A minibinder for the small subunit of a glycerol dehydratase reactivation factor

The target is the small subunit of the glycerol dehydratase reactivation factor from Thermincola, or possibly one domain of it. Its binding site combines strands, helices and loops. All structures and effects described here are computed, not measured.

Target sequence: MNMEQELERRPVISLLRPRGLDADRKFSKLVSAIKAGMEEESVPWLEGEEEGALSAAELALRGARQSRLGVGIGIDPACSIAVYFNRGENSEPLFLLSADWASEKVARLVGTNAARLVKKIPFKDLAGLGHKQ

Starting binder, 92 residues: MITLEEFKEKLKEVLKSAEEDKLSAESEEKVEEMILYAIDKGESKEVRKLLSVAFTLIVVAEVSDEEKRKEIREVIKEILEQILKLVEEEEQ

Folding the sequences together gives this model.
Amino acid sequence: MNMEQELERRPVISLLRPRGLDADRKFSKLVSAIKAGMEEESVPWLEGEEEGALSAAELALRGARQSRLGVGIGIDPACSIAVYFNRGENSEPLFLLSADWASEKVARLVGTNAARLVKKIPFKDLAGLGHKQ
Amino acid sequence: MITLEEFKEKLKEVLKSAEEDKLSAESEEKVEEMILYAIDKGESKEVRKLLSVAFTLIVVAEVSDEEKRKEIREVIKEILEQILKLVEEEEQ
């Protein structure tokens, strides 16, 4: 990724999920709940599909790396959910929920919390990628 | 961005909320701010990991029944107390 591409995109939350599973009712409801949480906070998001057997944490990290804000959400085929805030070498998951605890209520809160995180990022940090020197 | 004093105040407020069975969206927000502080200030990997676990458990507690929530709240308290201990040791 180069600096010009980063400057041209809005700061958005990146939600990554596996390709397929649109007919899986549980999976589809959880994805919809995450989106609803972000929309309730009026924060834009982009959804992407990934191939392969990536875990929720791996998907979230990839999403965070694609996001200008460094915020990614991942959900895997087992319905585990993760959120990453990628800031340099010391990125740790903000949130890592096993499938046993994944519910529509929790998924909605995941979306809400990711959106609130975005709102806490200072405007200077959002603009800093093209800033001076 | 919050200060170290605000970090410790928020930590103690969440501890009180866990103790009183009052974990809420406000508790979630406080821990998010603490996580952002920890990332920005380069707090240890252990502190950042403990904050992530506490945050996850708070979210789960909010949707759990009373018996499960009681168990989770005790774990949250232990984690927050450990975070405070680690942060205060690093001040010295």

The target's strands supply F85 and the run L94, F95, L96 and L97. Its helices add the nonpolar W101, V106, L109, V110 and L117, the polar N113, and the basic K105, R116 and K120. The loop residues R87, N90, S91, E92 and P93 form a mostly polar rim. The binder meets this surface chiefly with its second and third helices. Each variant is made from the template, the best design so far, and is compared with it.

The first variant is E32P+R48L. In the starting binder, E32 on helix 2 lies against target N113 and forms a salt bridge with K120, while R48 on helix 3 rests on target N90. After E32P+R48L, the predicted affinity for the target is lower, and the template stays. The model cannot place this variant with confidence. Proline tends to disrupt a helix, and leucine offers no hydrogen bond to a polar loop, so either change could be responsible.

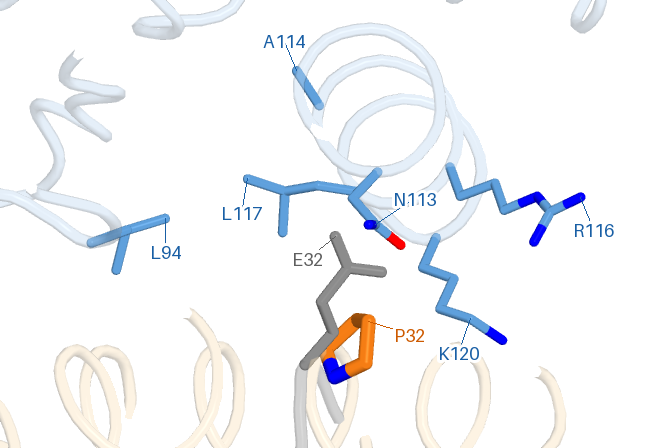
E32P near target N113, L117 and K120, with the old side chain in gray, the new one in orange and target residues in blue. Each close-up shows one of several predicted models, with close polar atoms joined by dashes; the text counts only contacts that most of the models share.

E32H alters only the glutamate that pairs with target K120. If the binder takes on E32H, its engagement with the target is predicted to be impaired, so the change is dropped. No reliable complex emerges. Histidine gives up the salt bridge, and its polar ring may be a poor substitute in the space between target N113 and K120.

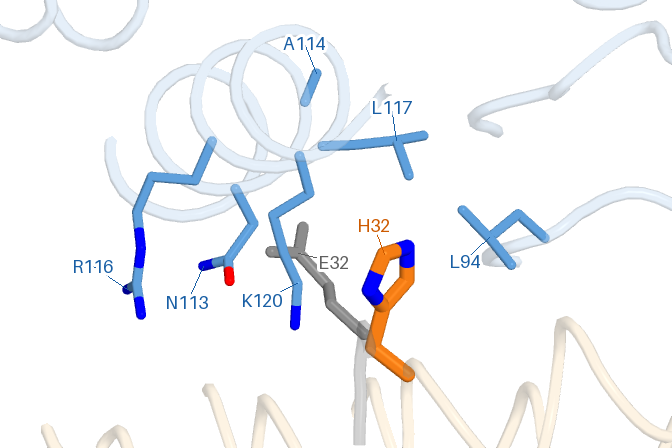
E32H beside target N113, R116, L117 and K120.

F55D+V59I changes neighbors on one face of helix 3. Both touch target F95, with F55 also reaching N113 and V59 reaching L109. With F55D+V59I, the modelled binder may well bind less avidly, and the template is unchanged. Its position on the target is uncertain. Putting a charge against a nonpolar patch seems costlier than adding one carbon to valine, although the pair does not separate the two effects.

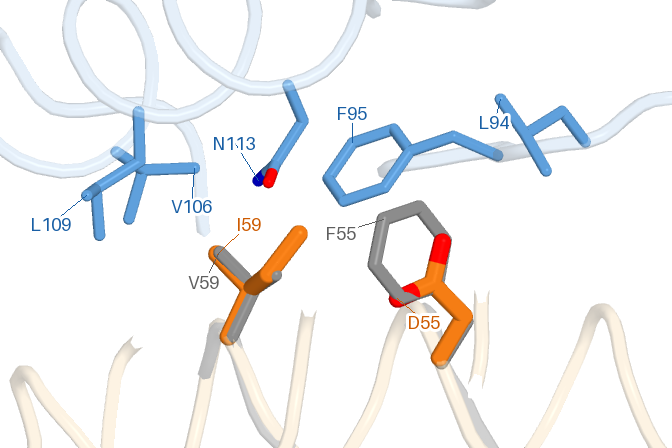
F55D+V59I, laid onto the earlier design's pose, with target F95, L109 and N113.

R48K exchanges one basic side chain for another where helix 3 meets target N90. The R48K substitution enhances predicted affinity, and this variant becomes the template. K48 makes only light contact with target N90 and E92, but new contacts appear elsewhere: binder I39 with N90, T56 with L97, and I72 on helix 4 with W101. The slimmer lysine may let the helices settle more closely while keeping a positive charge near E92.

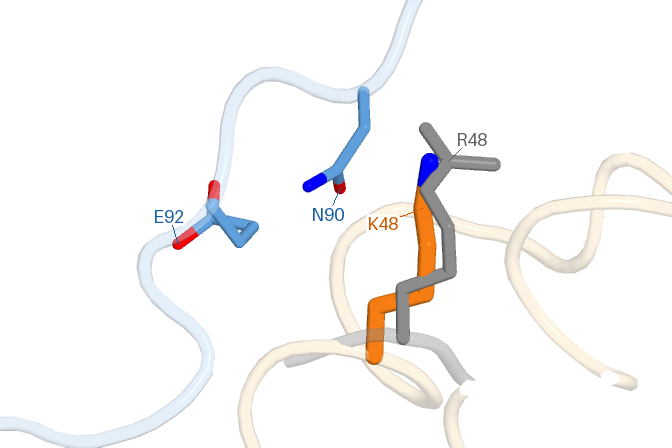
R48K next to target N90 and E92.

F55H replaces the binder phenylalanine that lies against target F95 and N113. The predicted affinity is greatly diminished relative to the template, and F55 is retained. The model finds no dependable arrangement for the complex. Histidine is aromatic, but smaller and more polar. Taken with the earlier aspartate variant, this suggests that the position needs a substantial hydrophobic surface to cover F95.

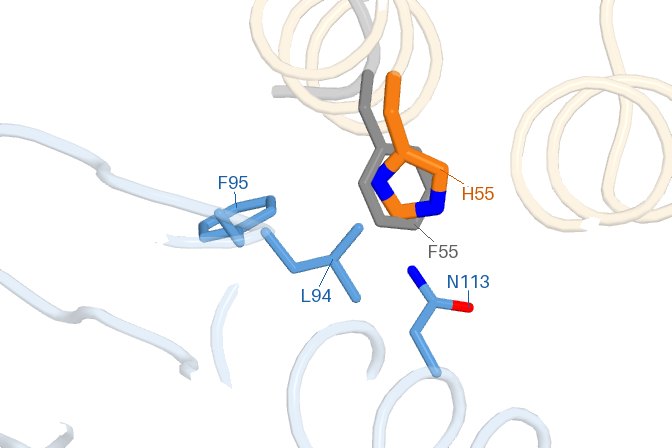
F55H among target L94, F95 and N113.

K48A trims the binder lysine that grazes target N90 and E92. On this prediction, K48A would make binding much weaker, so lysine stays. The variant has no well-defined placement. The loss is larger than such light contacts would suggest. A long, positively charged side chain may matter beside E92, a reading that also fits the earlier variant with leucine here.

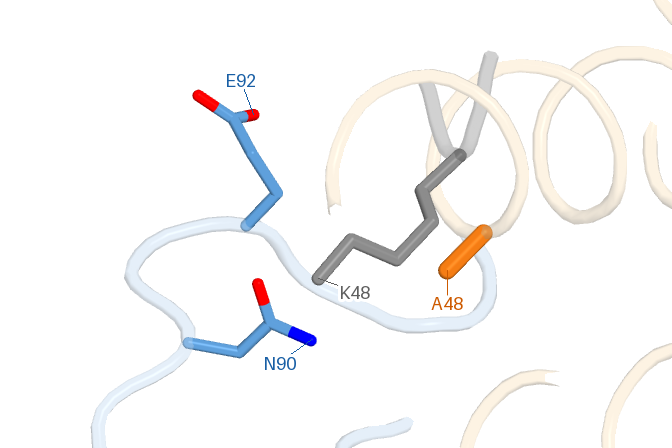
K48A facing target N90 and E92.

L36Y+I72A alters two separate parts of the interface. Binder L36 on helix 2 nestles among target F85, L117 and K120, and I72 touches W101. After L36Y+I72A, the computed affinity is far lower, and neither change is kept. The binding geometry is unresolved. Tyrosine may crowd the space that leucine fills, and alanine may fall short of W101, but their shares of the loss are unknown.

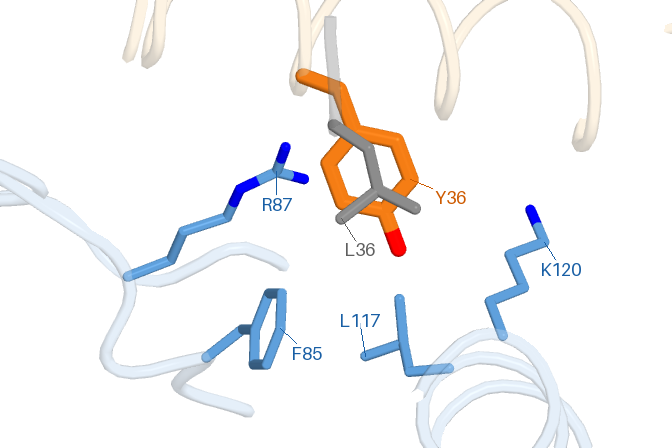
L36Y with target F85, R87, L117 and K120.

E28L replaces a helix 2 glutamate that, in the template, hydrogen-bonds to target N113 and forms a salt bridge with R116. If the binder takes on E28L, its engagement is expected to be severely impaired, and the template stands. The model gives no trustworthy complex. Leucine can make neither polar interaction, which probably accounts for the loss.

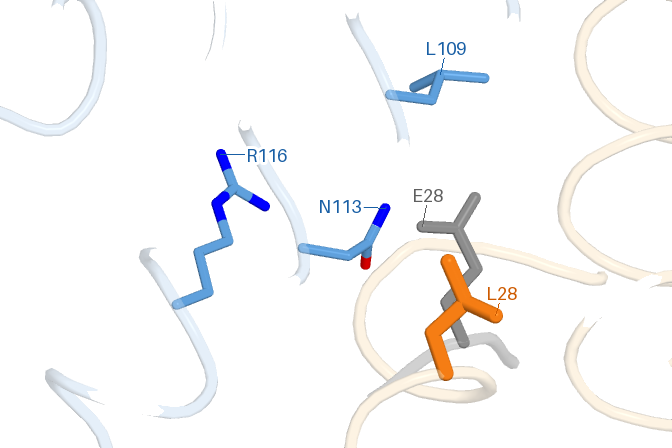
E28L near target L109, N113 and R116.

D40N turns an acid into its amide farther along helix 2, where the aspartate forms a salt bridge with target R87. With D40N, the binder is predicted to bind far less avidly, and the change is set aside. N40 only brushes R87. The salt bridge from binder E28 to target R116 also disappears, as does the contact of I39 with N90. Because the two side chains are nearly the same size, the charge is the likely requirement, perhaps holding the whole helix in position.

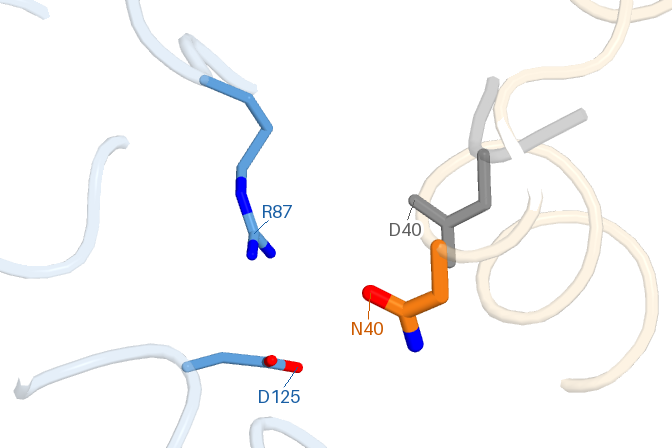
D40N with target R87 and D125.

A25Q+T56L enlarges two binder residues. A25 on helix 2 just reaches target R116, while T56 on helix 3 lies against F95 and L97 and hydrogen-bonds to the backbone of L96. The double substitution sharply reduces predicted affinity and is not carried forward. No convincing placement is found. Leucine lacks the hydroxyl with which threonine can engage the strand backbone, a plausible cause, though the added bulk of glutamine may contribute.

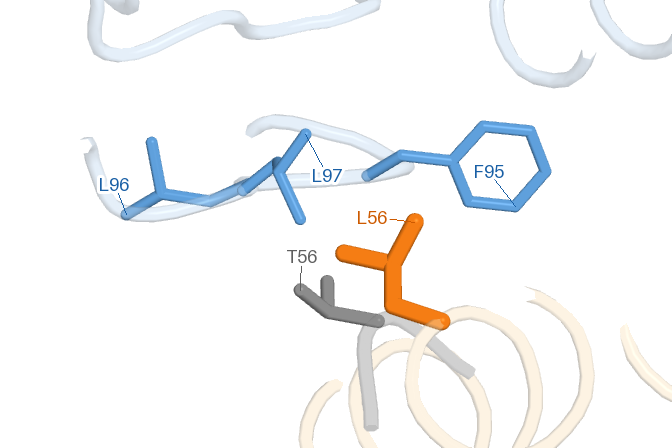
T56L against target F95, L96 and L97.

L36H changes the binder leucine between target F85, L117 and K120, this time alone. Its computed affinity falls far below that of the template, which keeps L36. The model cannot settle on a bound arrangement. A flat, polar ring probably suits this largely hydrophobic recess less well than a branched aliphatic chain.

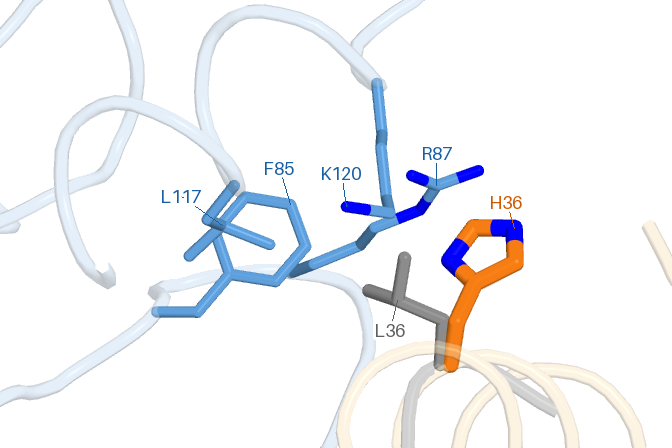
L36H, laid onto the earlier design's pose, among target F85, R87, L117 and K120.

I35E alters the adjacent binder residue, which rests on target L94. On this prediction, I35E would make binding much weaker, and isoleucine remains. Here too the geometry of the complex is uncertain. Glutamate would trade a hydrophobic contact for a charge pressed against leucine, with little to repay the cost of shedding its water.

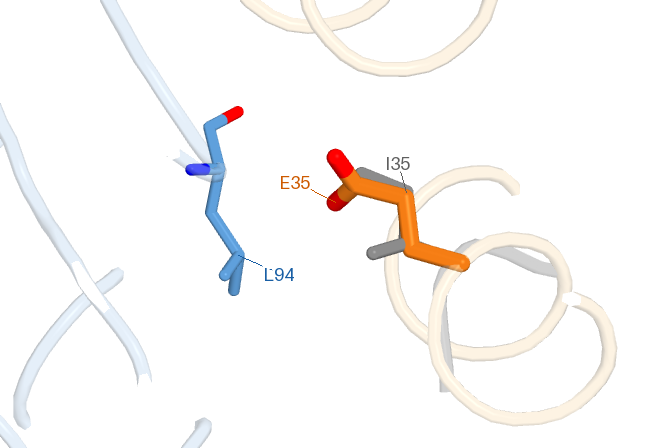
I35E beside target L94.

E32I+V59L makes a change in each of the two main helices. In the current template, E32 touches target L117 and pairs with K120, and V59 lies against F95 and L109. After E32I+V59L, the predicted affinity is higher, and both changes join K48 in the new template. I32 fits against target N113, L117 and K120, and L59 keeps the partners that valine had. Binder E33 now forms a salt bridge with K120, and V63 gains a contact with V106.

Position 32 can evidently do without its charge in this setting. Isoleucine may succeed where histidine does not because it offers an aliphatic surface to L117, while E33 takes over the ion pair. Leucine at 59 may also fill its space better and favors a helix more than valine does. Neither change is tested alone, so the gain belongs to the pair.

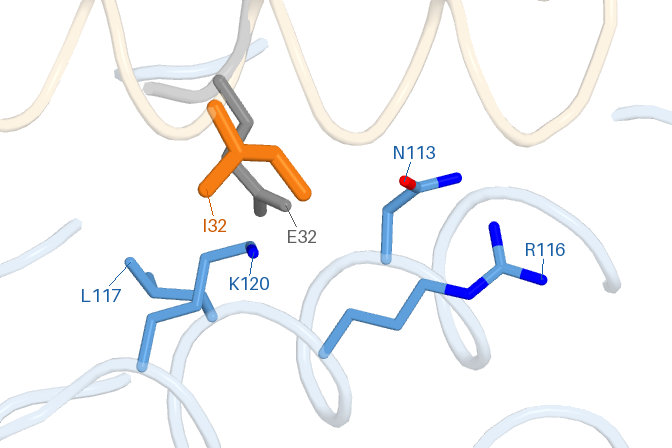
E32I with target N113, R116, L117 and K120.

L36F puts a nonpolar ring in place of the binder leucine that contacts target F85, L117 and K120. If the binder takes on L36F, its modelled engagement is strongly impaired, so the template is kept. F36 retains those partners and also reaches target R87 and I121. The wider contact does not itself explain the loss. Since the tyrosine and histidine variants also fare badly, the recess probably favors the shape of leucine over a rigid ring.

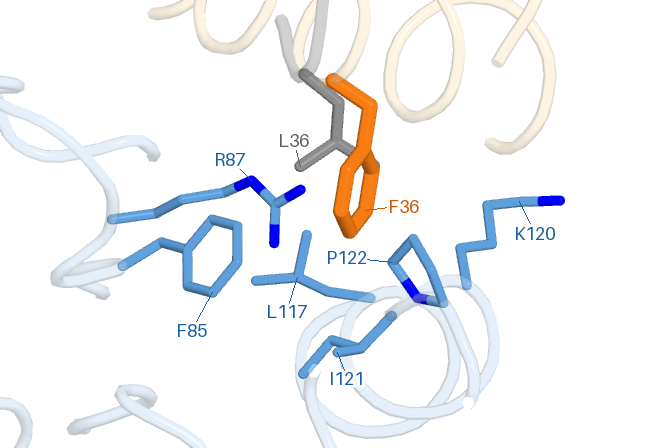
L36F surrounded by target F85, R87, L117, K120 and I121.

V75K lies on helix 4, where the valine has no consistent contact with the target. With V75K, the binder is predicted to bind more avidly, and the change enters the template. Lysine makes no lasting target contact either, so the interface offers no explanation. An indirect effect on the binder's own helix is possible.

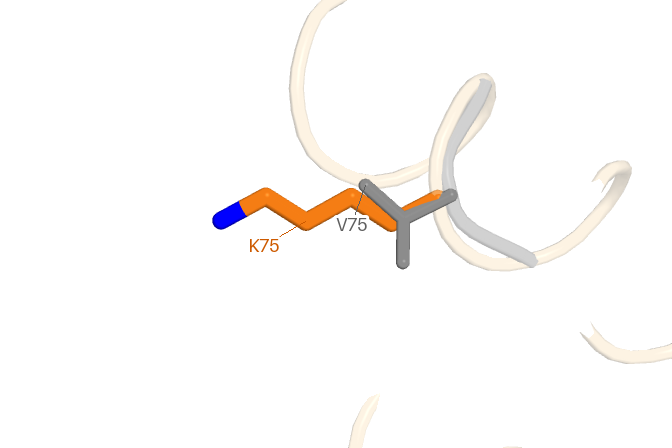
V75K, with no target residue close enough to be drawn.

L36F+I39S combines the ring at 36 with a smaller residue one turn away. Binder L36 touches target F85, L117 and K120, and I39 lies against R87 and N90. The paired substitution greatly reduces predicted affinity and is discarded. F36 contacts the same residues as leucine, plus R87, while S39 scarcely reaches R87. Binder I32 loses contact with L117, E33 with K120, and K45 with E92. Any room that serine frees apparently fails to accommodate the ring, and since L36F is already very costly alone, the effect of I39S is unclear.

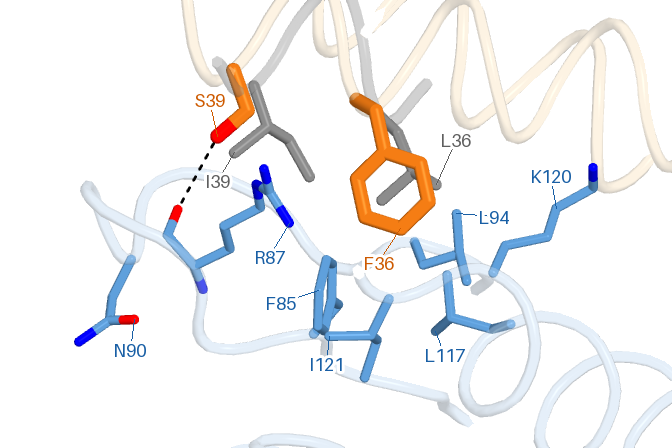
L36F+I39S with target F85, R87, N90, L117 and K120.

The best design overall is E32I+R48K+V59L+V75K. Its predicted binding is far better than that of the starting binder, and its interface is modelled with confidence.

Final sequence: MITLEEFKEKLKEVLKSAEEDKLSAESEEKVIEMILYAIDKGESKEVKKLLSVAFTLILVAEVSDEEKRKEIREKIKEILEQILKLVEEEEQ

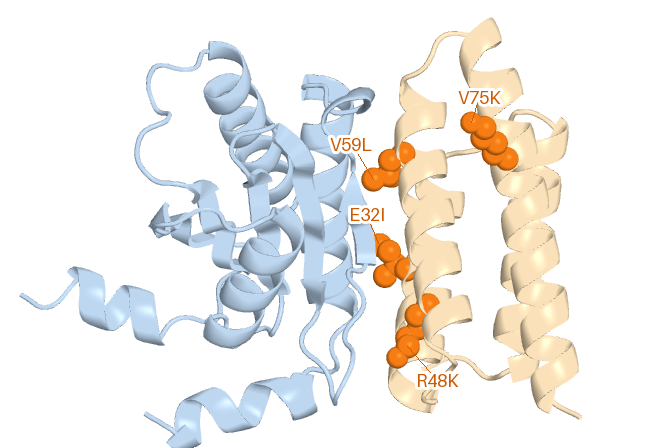
The final complex, with the target in pale blue, the binder in pale orange and the side chains that differ from the start as orange spheres.

For this target, the predictions favor a hydrophobic center with well-fitted side chains. Binder helix 2 presents I35 to target L94, L36 to the recess of F85, L117 and K120, and I32 to L117. On helix 3, F55 and L59 cover target F95, with L59 also meeting L109, although the support for I32 and L59 is joint. Binder S52 and T56 hydrogen-bond to the target backbone from P93 to L96, which suggests keeping small hydroxyl side chains there.

Around that center, the predictions favor complementary charges: acidic binder residues at 28 and 40 for target R116 and R87, and lysine at 48 beside N90 and E92. In the final model, binder E29 and E33 also pair with target K120, and K45 with E92. Lysine at 75 is favored for reasons the contacts do not reveal. The changes to avoid, by these predictions, are rings at 36, polar or charged replacements at 35 and 55, histidine at 32, and loss of charge at 28, 40 or 48.